Editing an antibody Fv against a CoA-binding domain-containing protein

The target, a CoA-binding domain-containing protein or one domain of it: MRHDSTPEVIRELLTETKVWAVVGCSPEPARDSHRVAAFLQERGFRVIPVNPTVTGQILGEDCYPDLASIPATEGVEVVDIFRRSEHAGEYVDEAIAIGAKGVWLQLGVIDGAAVARAHAAGLSAVMDRCPAIELPRIVDV

The starting antibody Fv: VH: QVQLVQSGAEVKKPGASVKVSCKAFGYTLAYYALHWVRQAPGQGLEWVGWILPLDGETNYAQKFQGRVTMTRDTSISTAYMELSRLRSDDTAVYYCARLDNAEGALDIWGQGTMVTVSS VL: DIQMTQSPSSVSASVGDRVTIACRASESIINELNWYQQRPGKAPQLLIYAAKYLESGVPSRFSGSGSGTDFTLTINSLQPEDFATYYCQQNYSSHYTFGGGTKLEIK

In silico complex, binder last:
């Protein structure tokens, strides 16, 4: 499997974007999808939670059932995916459809074919990484 | 292959402590929560707690508060569960299990460690 | 803590039968419900996650359904290797809890 998550792409997404949709965001504070969303908020990102099973808010933000339901005026730039690898590709395709700048597939989420589709559509892509691990490596240099 | 390999069976007297190890292969221990679950002979599964190996944060079931300590050494890909002031009803198989980051299920289990507490 | 109640505690069935196992949560856990299979003398194995999705390698005769507080595991056309104990487990709260288990035995 070939993967193009270069240091340059990682830096681009973490330093040149502000609005992230977090797919699979959990309302439970101990879950990684919640912890990473909170981490991003603490660093000044606008986080939009996406979870079809949750009504109401997560981390003070309205939760949407899917990416298409997010108003275009919110300006989603990065789609961060906490879904098992066999489910990730549909969210990559939805990120392409809404015109996101990039996709971020979390730790253990691997779909090389979907990443290739994102690249062909002009999106940046990061796979099998976590912003809570990568961002400190940028600022701690 | 992704797997968890636990230390061997232990026989202990009441009042003693036991420390069970769980070594991760084929993945980075630091990046996934690790749960401990026990099963007394002929009984169901009982959650003991979890550790986040990256920073060492833990959360324990109320029943085990004050008697259990979960630790890790990420440099050797190994987590530990120590249970103190053992009683005969702590006799059980103790499992470590990895939490899947995406869906929050326990997707990889160790083979189990039998701990027998008898006087 | 969220209590998980399984029923029945045991089932006697024959190869080829359809079996349904119920799991009830004491409060809504949305779809944060997993099923595990444990064969005698073995560690548990993940069977179903998020109430309804099969783990890789799990035969399609297994299915899960439900949301909120009431969940079911169904085995269509029971096979000899399916005689095991089945556990539901919620991962909605940071304190995970398991159901009491359902032992499936050969009739």
């Amino acid at each position: 499997m070939r993967h193009d998550s270069t240091p340059e792409v990682i830096r681009e997404l973490l330093t040149e974007t502000k609005v992230w949709a977090v797919v699979g965001c959990s309302p439970e504070p101990a879950r990684d999808s919640h912890r990473v969303a909170a981490f991003l908020q603490e660093r000044g990102f606008r986080v939009i939670p996406v979870n079809p099973t949750v009504t109401g808010q997560i981390l003070g933000e309205d939760c949407y059932p899917d990416l298409a339901s997010i108003p275009a005026t919110e300006g989603v730039e990065v789609v961060d995916i906490f879904r098992r690898s066999e489910h990730a590709g549909e969210y990559v395709d939805e990120a392409i459809a809404i015109g996101a700048k990039g996709v971020w597939l979390q730790l253990g989420v691997i779909d090389g074919a979907a990443v290739a589709r994102a690249h062909a559509a002009g999106l940046s892509a990061v796979m099998d990484r976590c912003p809570a691990i990568e961002l400190p490596r940028i600022v701690d240099v | 292959q992704v797997q968890l390999v636990q230390s061997g069976a232990e026989v202990k007297k009441p009042g003693a402590s036991v420390k069970v190890s769980c070594k991760a292969f084929g993945y980075t221990l630091a990046y996934y929560a690790l749960h401990w679950v026990r099963q007394a002979p002929g009984q169901g599964l009982e959650w003991v707690g979890w550790i986040l190996p990256l920073d060492g944060e833990t959360n324990y079931a109320q029943k085990f508060q004050g008697r259990v300590t979960m630790t890790r050494d990420t440099s050797i890909s190994t987590a530990y569960m120590e249970l103190s002031r053992l009683r005969s009803d702590d006799t059980a198989v103790y499992y470590c299990a990895r939490l899947d980051n995406a869906e929050g299920a326990l997707d990889i289990w160790g083979q189990g460690t039998m701990v027998t507490v008898s006087s | 803590d969220i209590q998980m109640t399984q029923s029945p505690s045991s089932v006697s069935a024959s190869v080829g039968d359809r079996v349904t196992i119920a799991c009830r949560a004491s409060e809504s856990i949305i779809n944060e419900l997993n099923w595990y299979q444990q064969r005698p003398g073995k560690a548990p194995q993940l069977l179903i996650y998020a109430a309804k999705y099969l783990e890789s390698g799990v035969p399609s005769r297994f299915s899960g359904s439900g949301s909120g507080t009431d969940f079911t595991l169904t085995i269509n056309s029971l096979q000899p290797e399916d005689f095991a104990t089945y556990y539901c487990q919620q991962n909605y709260s940071s304190h995970y809890t398991f159901g009491g288990g359902t032992k499936l035995e050969i009739k």

All structures and binding outcomes described here were computed, not measured. Antibody residues carry H: for the heavy chain or L: for the light chain, target residues have no prefix, and numbering runs sequentially along each chain.

The site consisted mostly of loops and was rich in arginine. In the starting model, R31 formed a salt bridge with L:E32, R35 with H:D55 and H:E57, R83 with H:E103, and R84 with H:D100 and L:E55. The target also offered acidic groups at D32 and E86, and nonpolar surface at F82, L107 and I133. H:A102 lay against F82, R83 and R84, while H:Y31 rested on L107 and I133. Each candidate was made from the best design so far, the incumbent, and compared with it.

H:A102P, in CDR-H3, left predicted binding essentially unchanged. Proline kept alanine's packing on R83 and R84 but exchanged F82 for V109. One compact nonpolar side chain apparently served about as well as the other, and the starting design remained the incumbent.

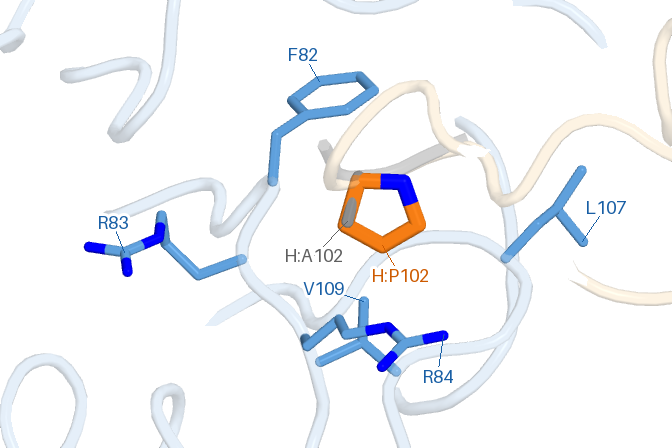
H:A102P is shown with the old side chain in gray, the new one in orange, and target residues F82, R83, R84, L107 and V109 in blue. Each close-up shows one of several predicted models, with close polar atoms joined by dashes; only those that persist from model to model count as bonds in the text.

The candidate carrying L:Y96W scored below the incumbent. This CDR-L3 tyrosine had only grazed R31, and the tryptophan could not be placed reliably. The larger ring may have been hard to accommodate, but the contacts did not establish a cause.

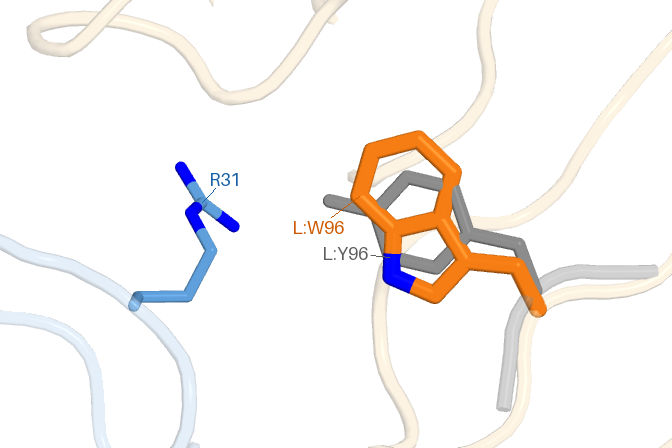
L:Y96W is shown with target residue R31.

H:G104K sharply reduced predicted binding. The glycine, in CDR-H3, had made slight contact with R31, and the position of the lysine was uncertain. Glycine takes up little room and allows backbone angles that other residues resist, so either property may have been missed.

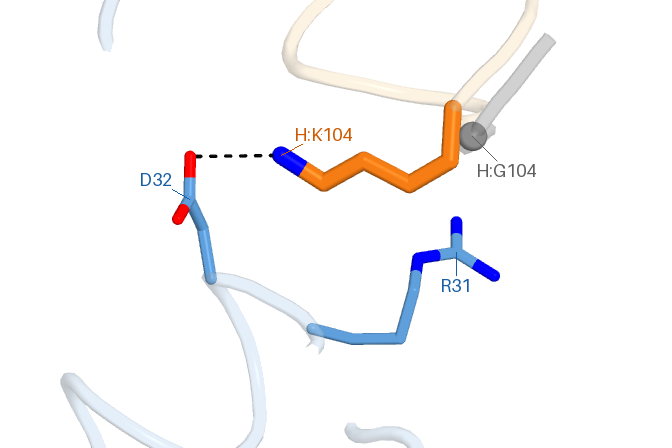
H:G104K is shown with target residues R31 and D32.

H:G104E, the opposite charge at the same position, also scored far below the incumbent. An acid might seem a natural partner for nearby R31, yet the glutamate had no dependable placement either. Large losses with both charges pointed toward space or loop shape as the constraint.

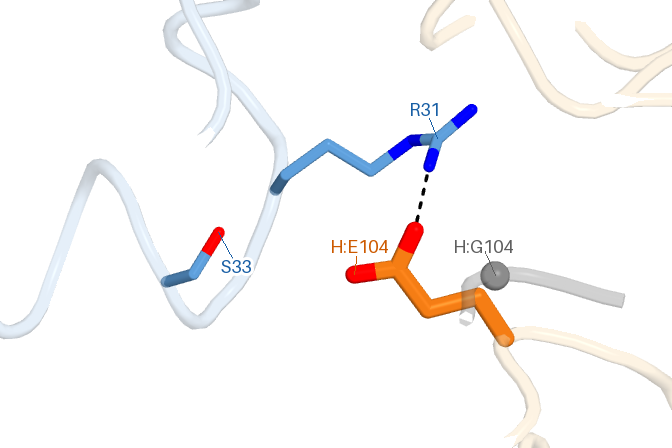
H:G104E is shown with target residues R31 and S33.

With L:N31D, in CDR-L1, predicted binding stayed about the same. Asparagine had packed against T53, whereas aspartate only brushed it, and elsewhere H:Y31 gained a hydrogen bond to R137. These shifts may have been minor or may have offset each other. The edit was not kept.

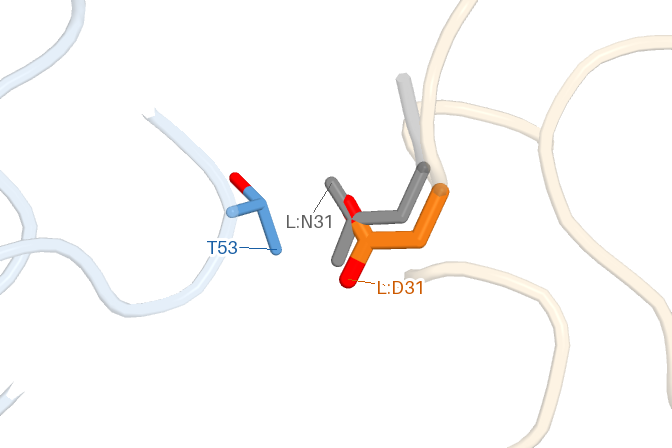
L:N31D is shown with target residue T53.

H:L99R greatly improved predicted binding. The leucine, near the start of CDR-H3, had made no lasting contact with the target. Arginine formed a salt bridge with D32 and a hydrogen bond to the backbone of A30. Around it, H:Y32 and H:N101 came to rest on L107 and H:Y31 bonded to R137, although H:W50 lost its packing on A30. The long side chain probably helped by bringing a positive, hydrogen-bonding group to partners that leucine could not use. Even an arginine-rich site can have a local place for positive charge. This candidate became the incumbent.

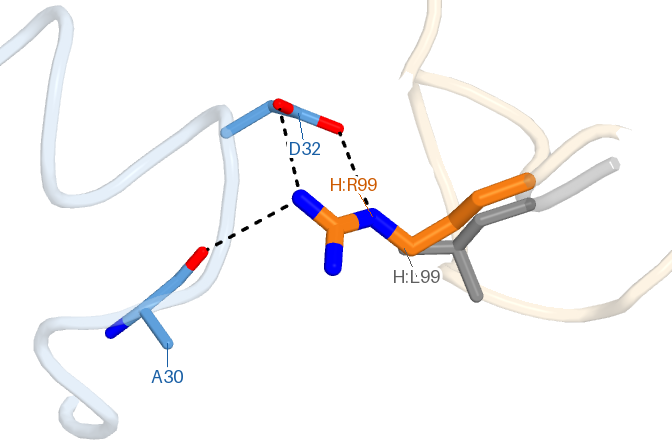
H:L99R is shown with target residues A30 and D32.

H:D107N scored about level with the new incumbent and was not carried forward. Removing this CDR-H3 charge turned a salt bridge with R84 into a faint contact, while H:D55 picked up a salt bridge with R35. That gain may have compensated, or the other acidic partners of R84 may have been enough.

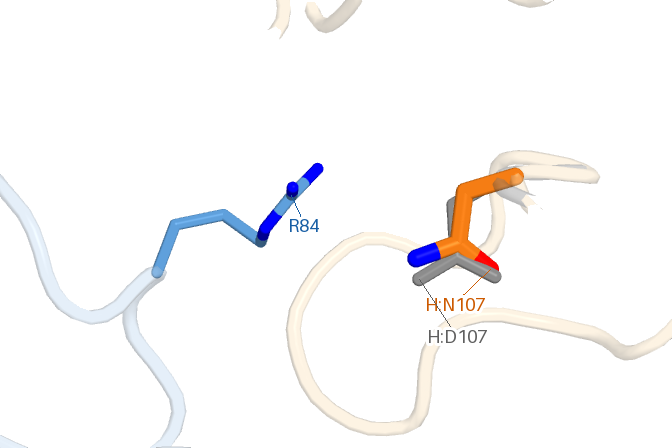
H:D107N is shown with target residue R84.

Predicted binding improved with H:N101V. The CDR-H3 asparagine had packed against D32 and L107, and valine kept both contacts while adding F82. A branched hydrocarbon plausibly suited the phenylalanine and leucine surface better than a polar amide, which is costly to take out of water. The incumbent now carried H:L99R + H:N101V.

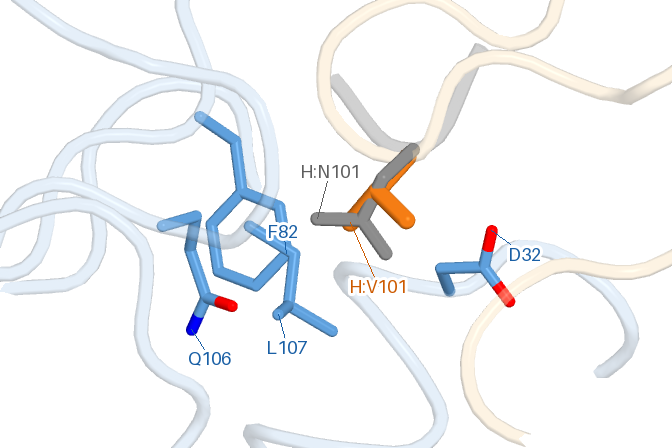
H:N101V is shown with target residues D32, F82, Q106 and L107.

H:D100G, between those two positions, scored far below the incumbent. Aspartate had both packed against R84 and formed a salt bridge with it, while glycine was left with a glancing contact to D32. The lost charge pair was a likely cause, perhaps along with a looser loop. The contrast with H:D107N suggested that salt bridges to the same arginine need not be equally valuable.

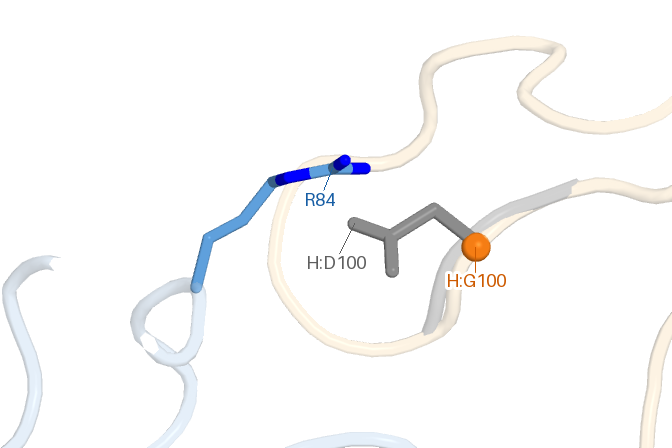
H:D100G is shown with target residue R84.

The H:A105V candidate scored above the incumbent. Alanine at this CDR-H3 position had no consistent target contact, and valine only just reached R84. Meanwhile, H:D100 lost its packing on R84 but kept the salt bridge. These contacts did not explain the gain, though the larger side chain may have steadied the loop. The edit joined H:L99R + H:N101V in the incumbent.

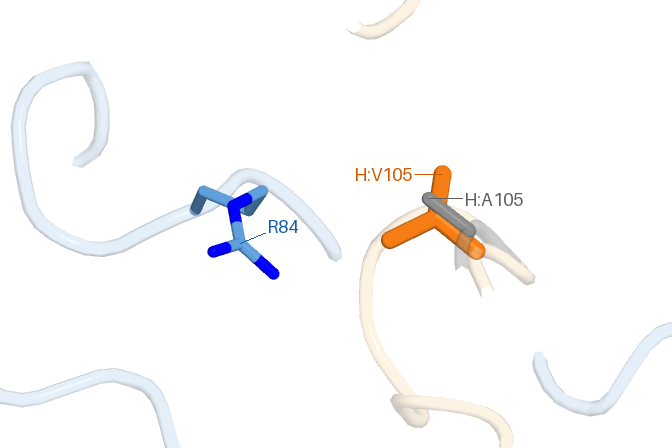
H:A105V is shown with target residue R84.

H:W50M made no clear difference to predicted binding and was not adopted. By this stage the CDR-H2 tryptophan only skimmed A30, and methionine made no persistent contact at all. There was apparently little interaction left to lose.

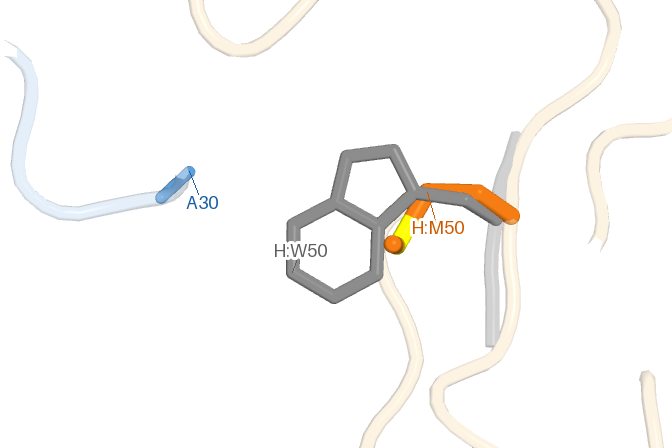
H:W50M is shown with target residue A30.

Predicted binding was greatly reduced by H:A102W. Tryptophan retained alanine's contacts with F82, R83 and R84, extended to G108 and V109, and hydrogen-bonded to the backbone of L107. H:W50 also regained its packing on A30. However, H:V101 lost its packing on L107, and L:Y49 lost its hydrogen bond to E86. The bulky ring seemed to win its contacts by disturbing its neighbors, a reminder that touching more of the target need not mean fitting it better.

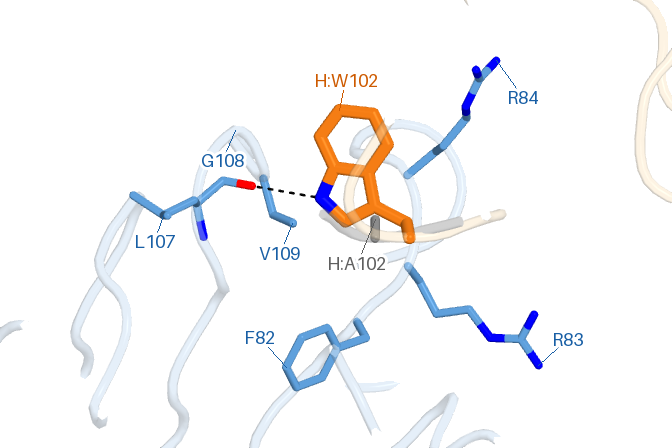
H:A102W is shown with target residues F82, R83, R84, L107, G108 and V109.

H:A102K likewise scored far below the incumbent. Lysine added G108 and V109 to alanine's contacts, but placed its positive charge close to R84. Repulsion probably compounded a problem of size, since compact proline had been tolerated here in the starting design and uncharged tryptophan had proved costly.

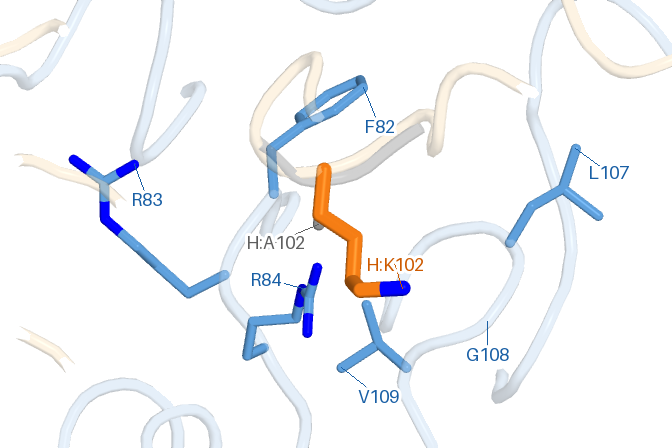
H:A102K is shown with target residues F82, R83, R84, L107, G108 and V109.

After H:Y32W, in CDR-H1, predicted binding was about unchanged. Tyrosine lay only lightly against L107 and G108 in the incumbent, and tryptophan packed more fully on both. The contacts did not reveal why this brought no benefit, and tyrosine stayed.

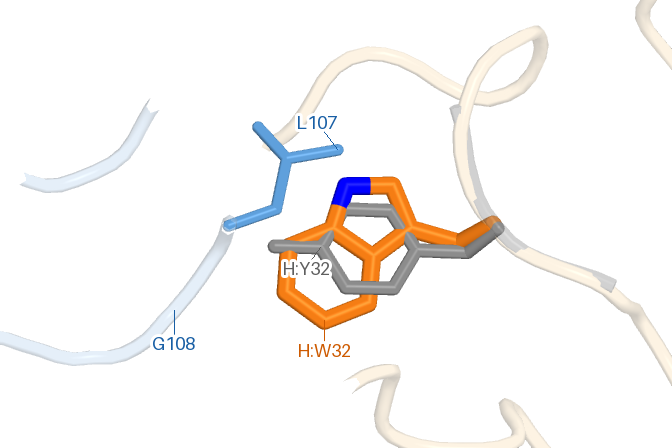
H:Y32W is shown with target residues L107 and G108.

L:N91Y, in CDR-L3, scored on a par with the incumbent and was set aside. The hydrogen bond from this residue's backbone to R31 survived, as main-chain bonds can when a side chain changes. The ring added packing on R31, but H:E103 lost its salt bridge with R83, possibly canceling the gain.

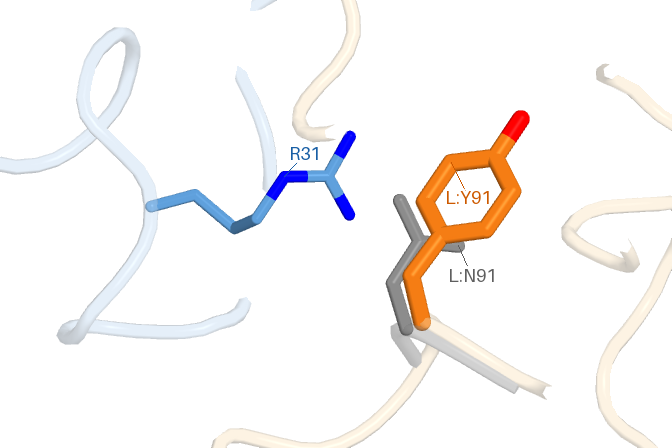
L:N91Y is shown with target residue R31.

L:I30G left predicted binding roughly where it was. The CDR-L1 isoleucine had only a marginal contact with T53, which disappeared with glycine. Elsewhere, H:E103 gained packing on R83 and a hydrogen bond to the backbone of R84, and L:Y49 settled against H87. The isoleucine appeared dispensable, but the incumbent stood.

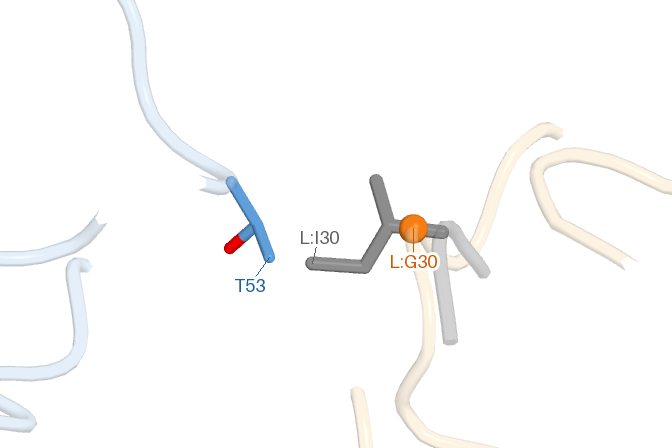
L:I30G is shown with target residue T53.

H:G104Y reduced predicted binding. Where glycine had merely brushed R31, tyrosine packed against it and hydrogen-bonded to S33, and H:W50 again rested on A30. In exchange, H:A102 lost its packing on F82 and the backbone of H:E103 lost its hydrogen bond to R31. Together with the lysine and glutamate results, this suggested that a sizable side chain here disturbed the seating of CDR-H3.

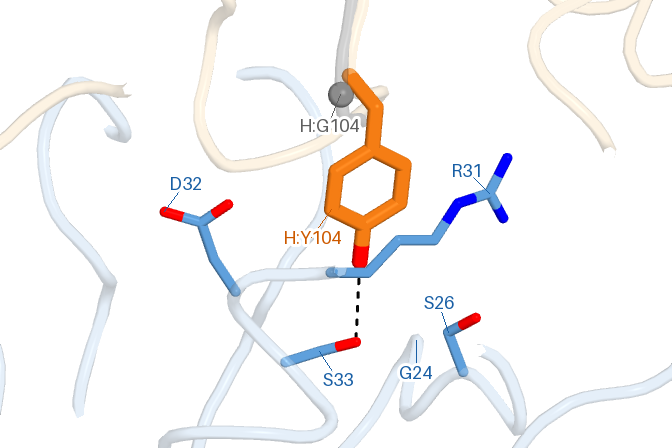
H:G104Y is shown with target residues G24, S26, R31, D32 and S33.

The best design overall carried H:L99R + H:N101V + H:A105V, all in CDR-H3. Its predicted binding was greatly improved over the start, and its interface was modelled with confidence.

Its sequence: VH: QVQLVQSGAEVKKPGASVKVSCKAFGYTLAYYALHWVRQAPGQGLEWVGWILPLDGETNYAQKFQGRVTMTRDTSISTAYMELSRLRSDDTAVYYCARRDVAEGVLDIWGQGTMVTVSS VL: DIQMTQSPSSVSASVGDRVTIACRASESIINELNWYQQRPGKAPQLLIYAAKYLESGVPSRFSGSGSGTDFTLTINSLQPEDFATYYCQQNYSSHYTFGGGTKLEIK

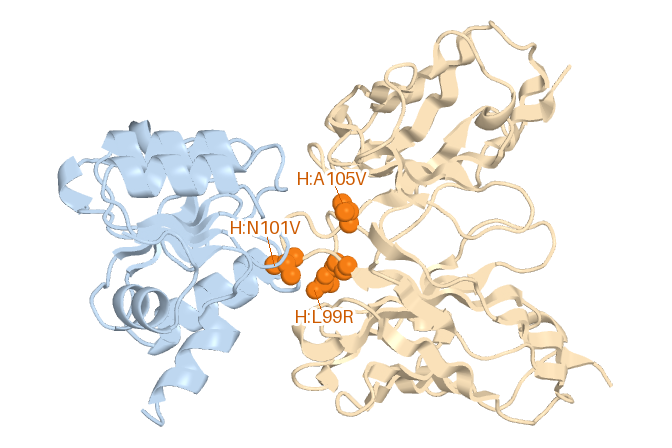
The whole final complex is shown with the target in pale blue, the binder in pale orange, and the side chains of H:L99R + H:N101V + H:A105V as orange spheres.

Against this target, the predictions favored a CDR-H3 whose charges matched their immediate neighbors: arginine at H:99 for D32 and the A30 backbone, and aspartate at H:100 for R84. They also favored modest nonpolar side chains, with valine at H:101 against F82 and L107, a compact residue such as alanine at H:102, and valine at H:105, whose benefit remained unexplained. At H:104, glycine scored above every replacement tried.

The rest of the modelled interface relied on acids facing arginines, namely H:E103 with R83, H:E57 with R35, L:E32 with R31 and L:E55 with R84. Tyrosines supplied packing and hydrogen bonds, with H:Y31 at L107, I133 and R137, framework residue L:Y49 at R84, E86 and H87, and L:Y53 at H87, while H:L52 lay against R35. None of these was edited, so their importance was inferred from contacts alone. The backbones of H:E103 and L:N91 also held R31.

The edits tried at H:32, H:50, H:107, L:30, L:31 and L:91 made little difference. The changes the predictions disfavored were removing the acid at H:100, adding bulk or positive charge at H:102, placing a large side chain at H:104, and enlarging L:Y96 to tryptophan.